Substitutions in a nanobody against CsiV

Target, the peptidoglycan-binding protein CsiV from Panacagrimonas: MKSASVSRWSPCFLSLVLLLASTCAHAETWRVDLIVFRFLGGIDERGRLPQAPGLAGAIELDNASALSAAGITVLPDADFGLNDQWSKLKSSPQFKPLIRIAWTQNDPPVENGPRLHLMAGSKLKIRDEQGLGEREFQEVDGTVALHLGRFLHLDAAMIFTSPGEPAQSWMLSESRKMRSEELHHLDSPRLGLITKVSKWGPGLTSTVPAATP

Starting nanobody (VHH): QVQLQESGGGLVQAGGSLRLSCAASGHTSNVPAMGWFRQAPGKEREFVGAIHILFDLTSYADSVKDRFTISRDNAKNTVYLEMNNLKPEDTAVYYCAASPHGTSAARSDPSGYYWGQGTQVTVSS

Modelled complex:
């Protein structure tokens, strides 16, 4: 076979020839570190009728093939970042940390990035308004997605649902323009989200320093 | 239950600097975040920047990033906005805001925030 085309071979293909069995077609890989937390204090702001998030097409964190197809690798717990923020939330009487995750993502799409399904807290059984049956809700439930058009964006669509008379839901829904290496705080009446996006690549070790003086 | 008092506004030439102060009093232990908004004549109020008291995390609108700096003095319950390299388009009434549930970076619904009276900043060309 003599159809080896040099002009079609990108630097990624040349790397494949040397040591990689996998295709190396990705130009940029990004790391996301993210914490979802809730406020424990009472706020009089009214919620909406209980809602579940739209999860069509969302990727479950235990679905390895879907994650891989989206170019996403969820990091092990030991490699999660934002240690300082996590510790402050855990020790605060005003906040409850709920979710901490980090992942890498190859070539985020221009729009509508792959949505990761995140959930926390209790499963709730809430009687519908007519009292005819019960629906199940996850206390904290929703999606996050990273995409890269002209700028990096993190899309968050998270719902907090509380039982009560009446039961209510509150949303954190935002597309935040991100700056690389900057810590961002997305805010809402019941939920908060701390996140950082950074470059990730071969030869880069994305190790967050354990402590600062 | 929280009162906010701004100070430090005034007239300044383009390229100059000003430092605004916002002193908080009352039940300040229930205020996890403070920030700044501004409103130019005939325009909507817009977010300038905020500091989350728990994290010492600041955030800024793109239009002021790298020119404005927010800091705080917990002993005085005071937040500062240091404005450098001022431009005529920075002319506005600047409002201090305090959010009982997070940073003032929430963009869709600032209801439930505490607000100061505002201080005028005028940048002459």
């Amino acid at each position: 076979m003599k159809s080896a085309s040099v002009s079609r071979w990108s630097p990624c293909f040349l790397s494949l020839v040397l040591l990689l069995a996998s295709t190396c077609a990705h130009a940029e890989t990004w790391r996301v570190d993210l914490i979802v937390f809730r406020f424990l204090g009472g706020i009089d702001e009214r919620g909406r009728l209980p809602q579940a998030p739209g999860l069509a097409g969302a990727i479950e964190l235990d679905n390895a093939s879907a994650l891989s197809a989206a170019g996403i690798t969820v990091l092990p717990d030991a490699d999660f970042g934002l240690n300082d923020q996590w510790s402050k939330l855990k020790s605060s009487p005003q906040f409850k940390p709920l979710i901490r995750i980090a992942w890498t993502q190859n070539d985020p799409p221009v729009e509508n990035g792959p949505r990761l399904h995140l959930m926390a807290g209790s499963k709730l059984k809430i009687r519908d308004e007519q009292g005819l049956g019960e629906r199940e809700f996850q206390e904290v439930d929703g999606t996050v997605a990273l995409h890269l058009g002209r700028f990096l964006h993190l899309d968050a669509a998270m719902i907090f649902t509380s039982p009560g008379e009446p039961a209510q839901s509150w949303m954190l829904s935002e597309s935040r323009k991100m700056r690389s290496e900057e810590l961002h705080h997305l805010d809402s009446p019941r939920l908060g989200l701390i996140t950082k996006v950074s470059k990730w690549g071969p030869g880069l070790t994305s190790t967050v320093p354990a402590a600062t003086p | 239950q929280v009162q906010l008092q701004e100070s430090g506004g005034g007239l300044v030439q383009a390229g100059g600097s000003l430092r605004l102060s916002c002193a908080a009093s009352g039940h300040t232990s229930n205020v996890p975040a403070m920030g700044w908004f501004r409103q130019a004549p005939g325009k909507e109020r817009e977010f300038v920047g905020a500091i989350h008291i728990l994290f010492d995390l600041t955030s800024y609108a793109d239009s002021v990033k790298d020119r404005f700096t927010i800091s705080r003095d917990n002993a005085k319950n005071t937040v500062y906005l240091e404005m450098n390299n001022l431009k005529p388009e920075d002319t506005a009434v600047y409002y201090c805001a305090a959010s009982p549930h997070g940073t003032s970076a929430a963009r869709s619904d600032p209801s439930g925030y505490y607000w100061g009276q505002g201080t005028q900043v005028t940048v002459s060309s």

The site on CsiV includes strands bearing Phe37, Phe39, Phe95, His185, Asp187 and Ile194, helical residues Gln85, Lys88 and Leu89, and neighboring loops. At the start, the binder's CDR2 sets His52 against target His185, Leu54 and Phe55 against helix and strand residues, and Leu57 against target Leu183. His101 in CDR3 meets target Ile43 and Pro189.

All structures and outcomes here are computed rather than measured, so read every effect on binding as a prediction. Numbering runs sequentially along each chain, not by an antibody scheme. Substitutions are always in the binder, and each design is compared with the baseline, the best design so far.

1. What does L57I do in CDR2? Result: The design ranks better and becomes the baseline. Leu57 touches only target Leu183, whereas Ile57 also reaches His184, His185 and Ile194. Branching nearer the backbone seems to fit this surface more closely. The binder's framework Asp66 also gains a salt bridge to target Arg179.

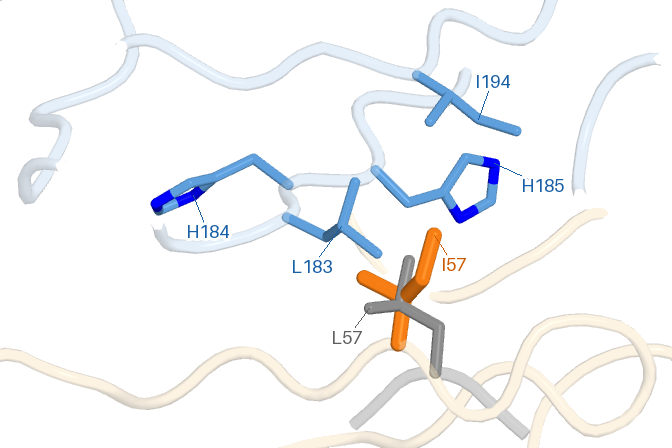
L57I with target Leu183, His184, His185 and Ile194; the old side chain is gray, the new one orange and target residues blue. Dashes in these pictures mark polar contacts in a single prediction; the text follows the consensus of the predictions, so the two can differ.

2. How does G102D in CDR3 fare? Result: It is strongly disfavored by the calculation. The backbone of Gly102 hydrogen-bonds to target Asp187, and the variant cannot be placed reliably. A carboxylate here may repel Asp187, or the loop may lack room for a side chain.

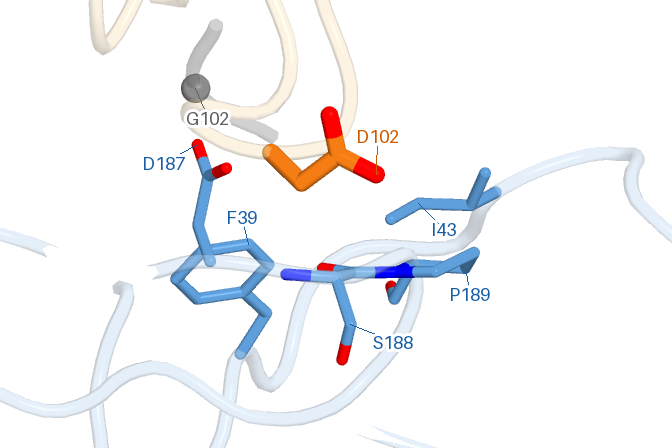
G102D laid onto the baseline pose, with target Phe39, Ile43, Asp187 and Pro189.

3. What happens when F55K, G102S and S104Y come together? Result: The design ranks far worse. In the baseline, binder Phe55 nestles among target Phe37, Gln85, Lys88, Leu89 and Ile194, while Gly102 and Ser104 in CDR3 hydrogen-bond to target Asp187. The variant has no dependable pose. Charge in a largely nonpolar pocket or crowding around Asp187 could be responsible, but the effects cannot be separated.

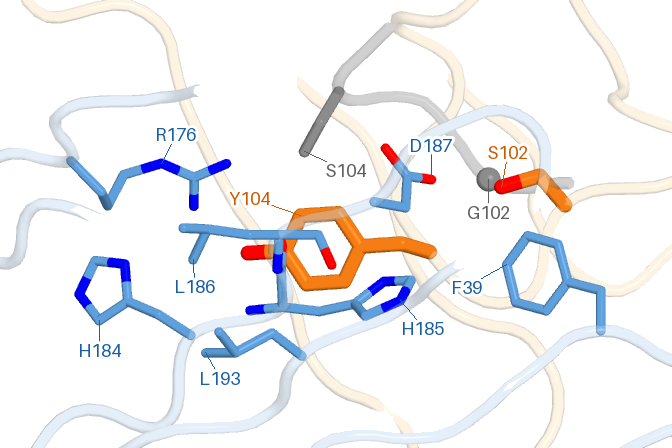
S104Y and G102S laid onto the baseline pose, with target residues including Arg176, His185 and Asp187.

4. How do H52T, L54W and F55I affect CDR2? Result: The combination is inferior by the score. Thr52 keeps the contact with target His185. Trp54 retains target Phe95 but trades packing and a backbone hydrogen bond with Lys88 for Ser92 and Pro93. Ile55 loses target Phe37 and Gln85. A looser fit against the helix may outweigh a new contact between binder Pro32 and target Phe39.

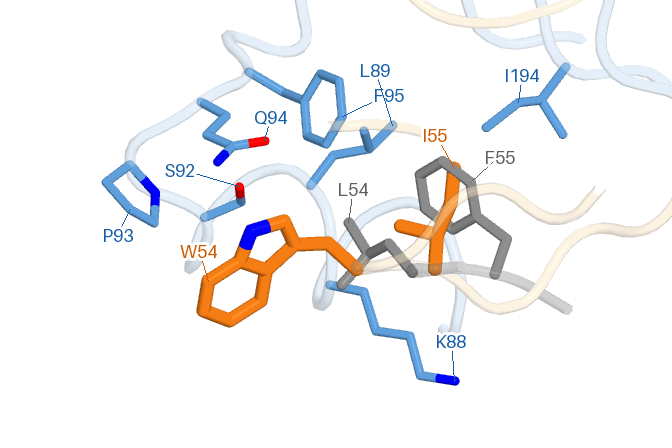
L54W and F55I with target residues including Lys88, Leu89, Ser92, Phe95 and Ile194.

5. What does F55Y do alone? Result: It is predicted to be strongly deleterious. Tyrosine adds only a hydroxyl to the ring that lies against target Phe37, Leu89 and Ile194, yet no reliable complex emerges. The pocket probably lacks the space or a hydrogen-bonding partner for that polar tip.

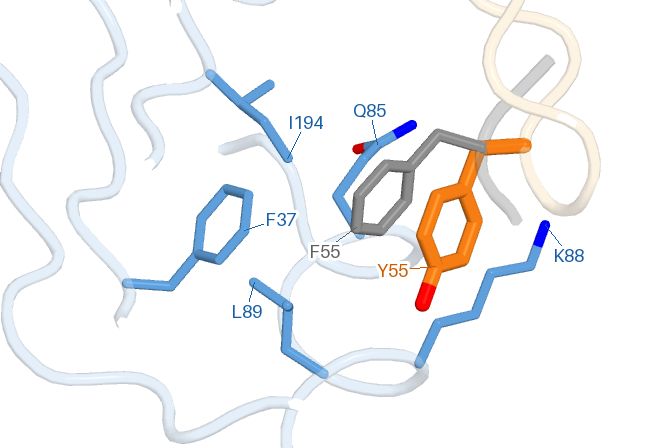
F55Y laid onto the baseline pose, with target Phe37, Gln85, Lys88, Leu89 and Ile194.

6. What follows from F55E, H101A and T103N? Result: They are computed to be highly unfavorable. The original residues fill the pocket, touch target Ile43 and form a backbone hydrogen bond to target Asp187, respectively; the new contacts are uncertain. Burying the charge of Glu55 is a plausible cost, though the CDR3 substitutions may contribute.

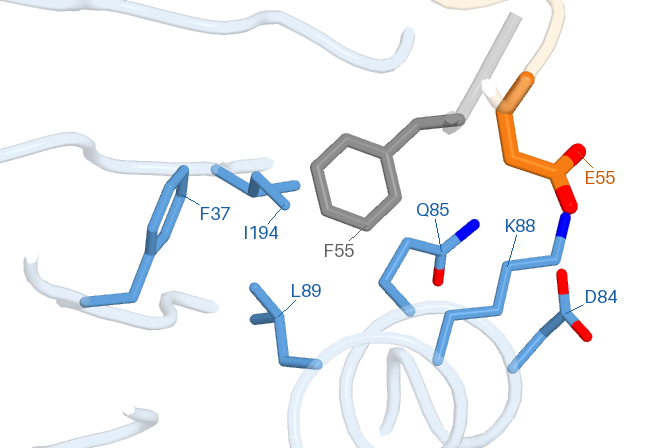
F55E laid onto the baseline pose, with target residues including Phe37, Asp84, Leu89 and Ile194.

7. How does P32A in CDR1 combine with F55Y? Result: The pair ranks far worse. Binder Pro32 only grazes target Phe95 in the baseline, and the variant finds no convincing placement. F55Y alone suffices for such a drop, so this says little about Ala32.

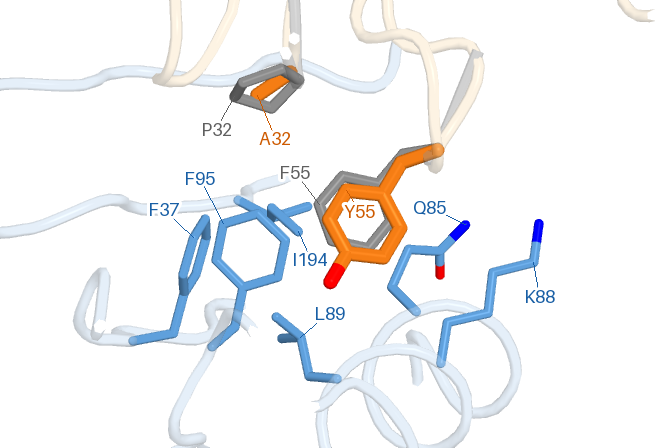
F55Y and P32A laid onto the baseline pose, with target residues including Phe37, Leu89 and Phe95.

8. What do H101D and T103E do in CDR3? Result: The calculation strongly disfavors them. His101 rests on target Ile43 and the Thr103 backbone bonds to target Asp187, but their replacements cannot be located with confidence. As with G102D, repulsion from Asp187 is a reasonable inference.

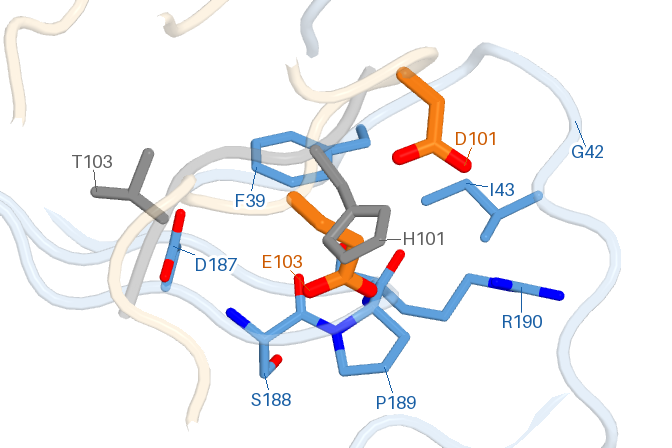
T103E and H101D laid onto the baseline pose, with target residues including Ile43, Asp187 and Arg190.

9. How does A33N in CDR1 fare with T103S? Result: The pair is computed to be favorable, and both substitutions enter the baseline. Ala33 has no lasting contact, whereas Asn33 hydrogen-bonds to target Asp187. Ser103 only brushes that aspartate, in place of the earlier backbone bond. Binder Pro32 and His52 also gain packing against target Phe95. A neutral donor suits a carboxylate, but neither substitution is isolated here.

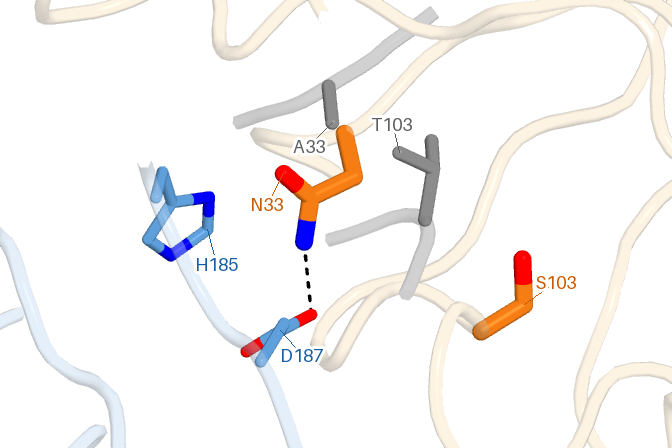
T103S and A33N with target His185 and Asp187.

10. What is the effect of H101K? Result: It is predicted to be deleterious. In this baseline, His101 lies against target Ile43 and Pro189 and hydrogen-bonds to target Glu45. Lys101 keeps only Ile43, and binder Phe55 loses its contact with target Lys88. The compact ring apparently fits these loops better than a flexible, charged chain.

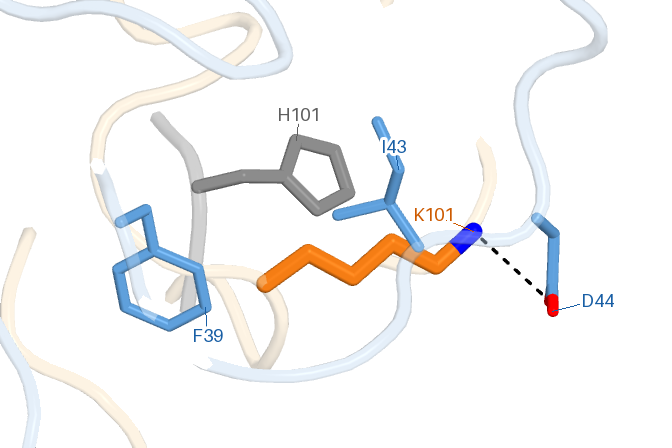
H101K, with the old binder laid onto the new pose, beside target Phe39, Ile43 and Asp44.

11. What does H52F do in CDR2? Result: It is favored by the calculation and carried forward. Phe52 keeps the histidine's contacts with target Phe95 and His185 and adds Phe37. A larger, nonpolar ring likely complements this aromatic patch.

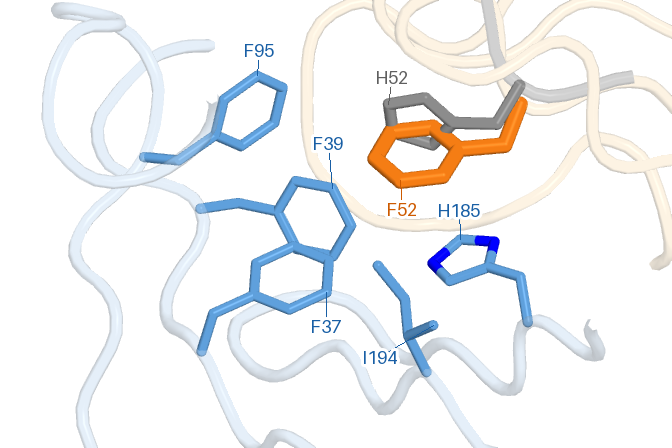
H52F with target Phe37, Phe39, Phe95, His185 and Ile194.

12. How does V31I in CDR1 compare? Result: It is predicted to be neutral, and the baseline stands. Valine and isoleucine both just skim target Gln94, so the extra carbon seems to have little to act on.

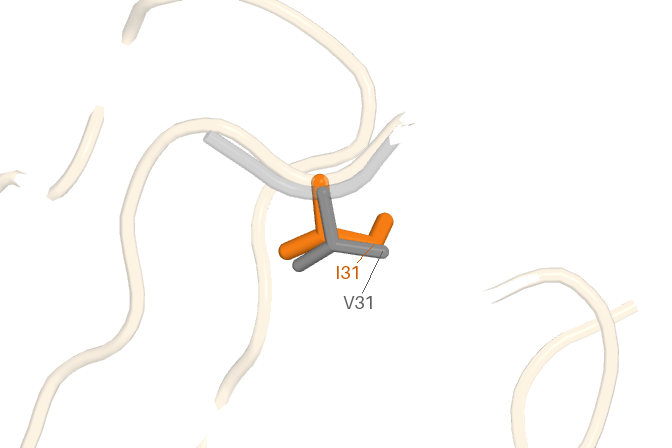
V31I, with no target residue close enough to draw.

13. What happens with R107D in CDR3? Result: The design ranks worse. Neither side chain holds a steady contact, and binder Ser103 even gains a backbone hydrogen bond to target Asp187, so the contacts do not explain the decline. Longer-range repulsion from target Glu45 is one possibility.

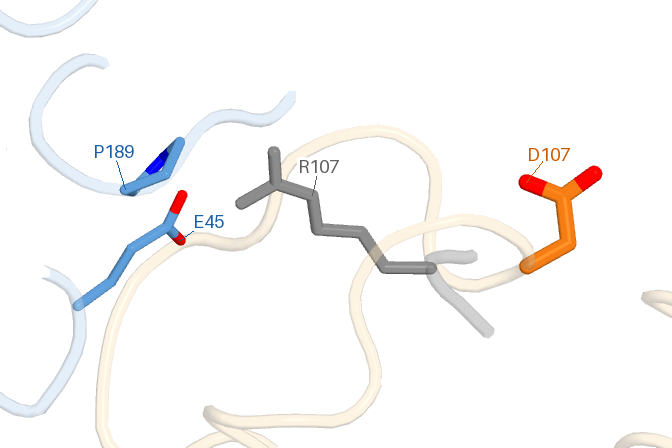
R107D with target Glu45 and Pro189.

14. What follows from V31I, F55L and A106L together? Result: The design is superior by the score, and all three join the baseline. Leu55 keeps the phenylalanine's contacts with target Gln85, Lys88, Leu89 and Ile194, while binder Ile31 and Leu106 make no persistent contact. Binder Phe52 now reaches target Leu89 and Ile194, and binder Leu54 also meets Leu89. The smaller residue at 55 may let its neighbors settle closer, although the gain cannot be assigned to it alone.

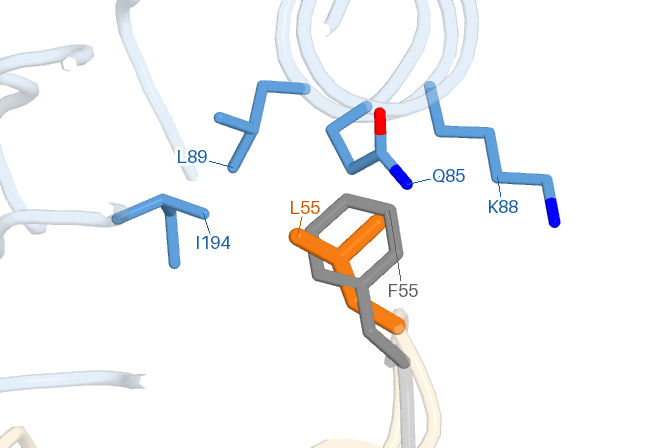
F55L with target Gln85, Lys88, Leu89 and Ile194.

15. What does D56G do in CDR2? Result: It ranks about the same and is not kept. Neither residue engages the target steadily, despite lying between positions that do. Binder Pro32 loses its contact with target Phe39 at no evident cost.

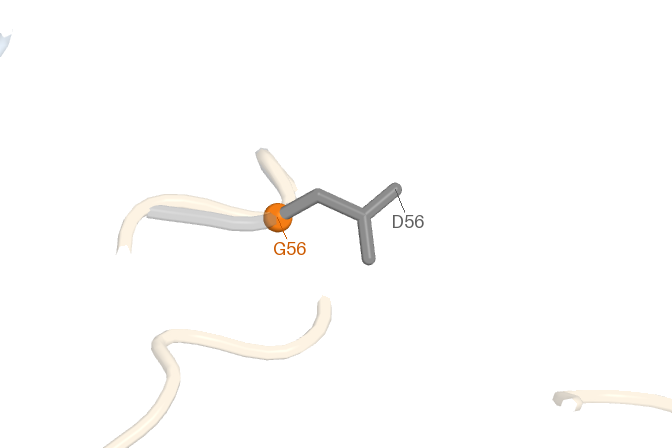
D56G, with no target residue close enough to draw.

16. How do P32I and A105N fare? Result: The pair is predicted to be neutral, leaving the baseline in place. Ile32 keeps target Phe95 but loses Phe39, and position 105 swaps a glancing contact with target Asp187 for one with Glu174. Binder Asn33 gains a hydrogen bond to Asp187, while binder Phe52 and His101 lose target Leu89 and Gly42, respectively. These changes may offset one another.

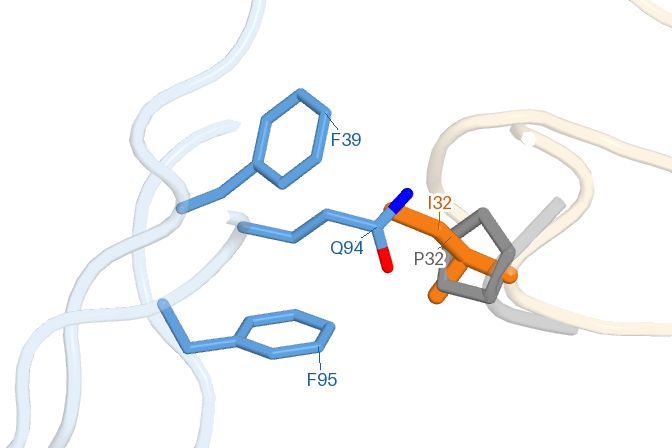
P32I with target Phe39, Gln94 and Phe95.

17. What happens when P32I is paired with S111G? Result: The design is about level by the score and is not adopted. Ile32 again holds target Phe95 without Phe39, and binder Phe52 again loses target Leu89. Position 111 has no stable contact either way. Both designs suggest that position 32 tolerates isoleucine without benefit.

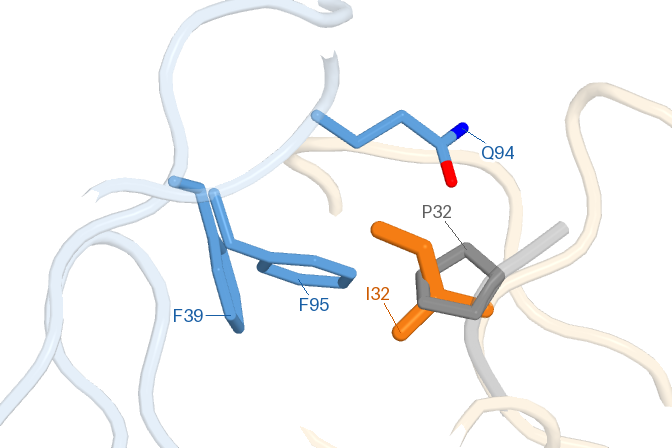
P32I beside target Phe39, Gln94 and Phe95.

The best design overall is design 14, which carries V31I, A33N, H52F, F55L, L57I, T103S and A106L. It ranks far better than the start, and its interface is predicted with confidence.

Final sequence: QVQLQESGGGLVQAGGSLRLSCAASGHTSNIPNMGWFRQAPGKEREFVGAIFILLDITSYADSVKDRFTISRDNAKNTVYLEMNNLKPEDTAVYYCAASPHGSSALRSDPSGYYWGQGTQVTVSS

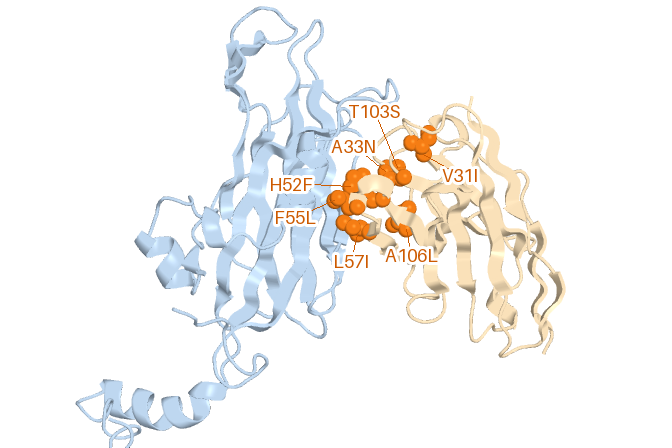
The final complex, with the target pale blue, the binder pale orange and side chains that differ from the start as orange spheres.

Against CsiV, the predictions favor a nonpolar CDR2. Binder Phe52 spans target Phe37, Leu89, Phe95, His185 and Ile194; binder Leu54 and Leu55 lie against target Lys88 and Leu89; and binder Ile57 covers target Leu183 to His185. Position 55 accommodates leucine or phenylalanine. In CDR1, Pro32 extends the packing to target Phe39 and Phe95.

Around target Asp187, the predictions favor small, uncharged binder residues: Gly102, then Ser103 and Ser104, whose backbones supply hydrogen bonds. Binder Asn33 joins them in some models. Histidine is preferred to lysine at binder position 101. Framework Lys65 and Asp66 form salt bridges with target Glu182 and Arg179, respectively, though Lys65 also sits near the like-charged Arg179 and neither position is tested.

The substitutions to avoid for predicted binding are tyrosine at 55 and aspartate at 102 or 107. Charge at 55, acids at 101 and 103, and bulk at 54 or 104 are also suspect, but that evidence comes only from combined substitutions.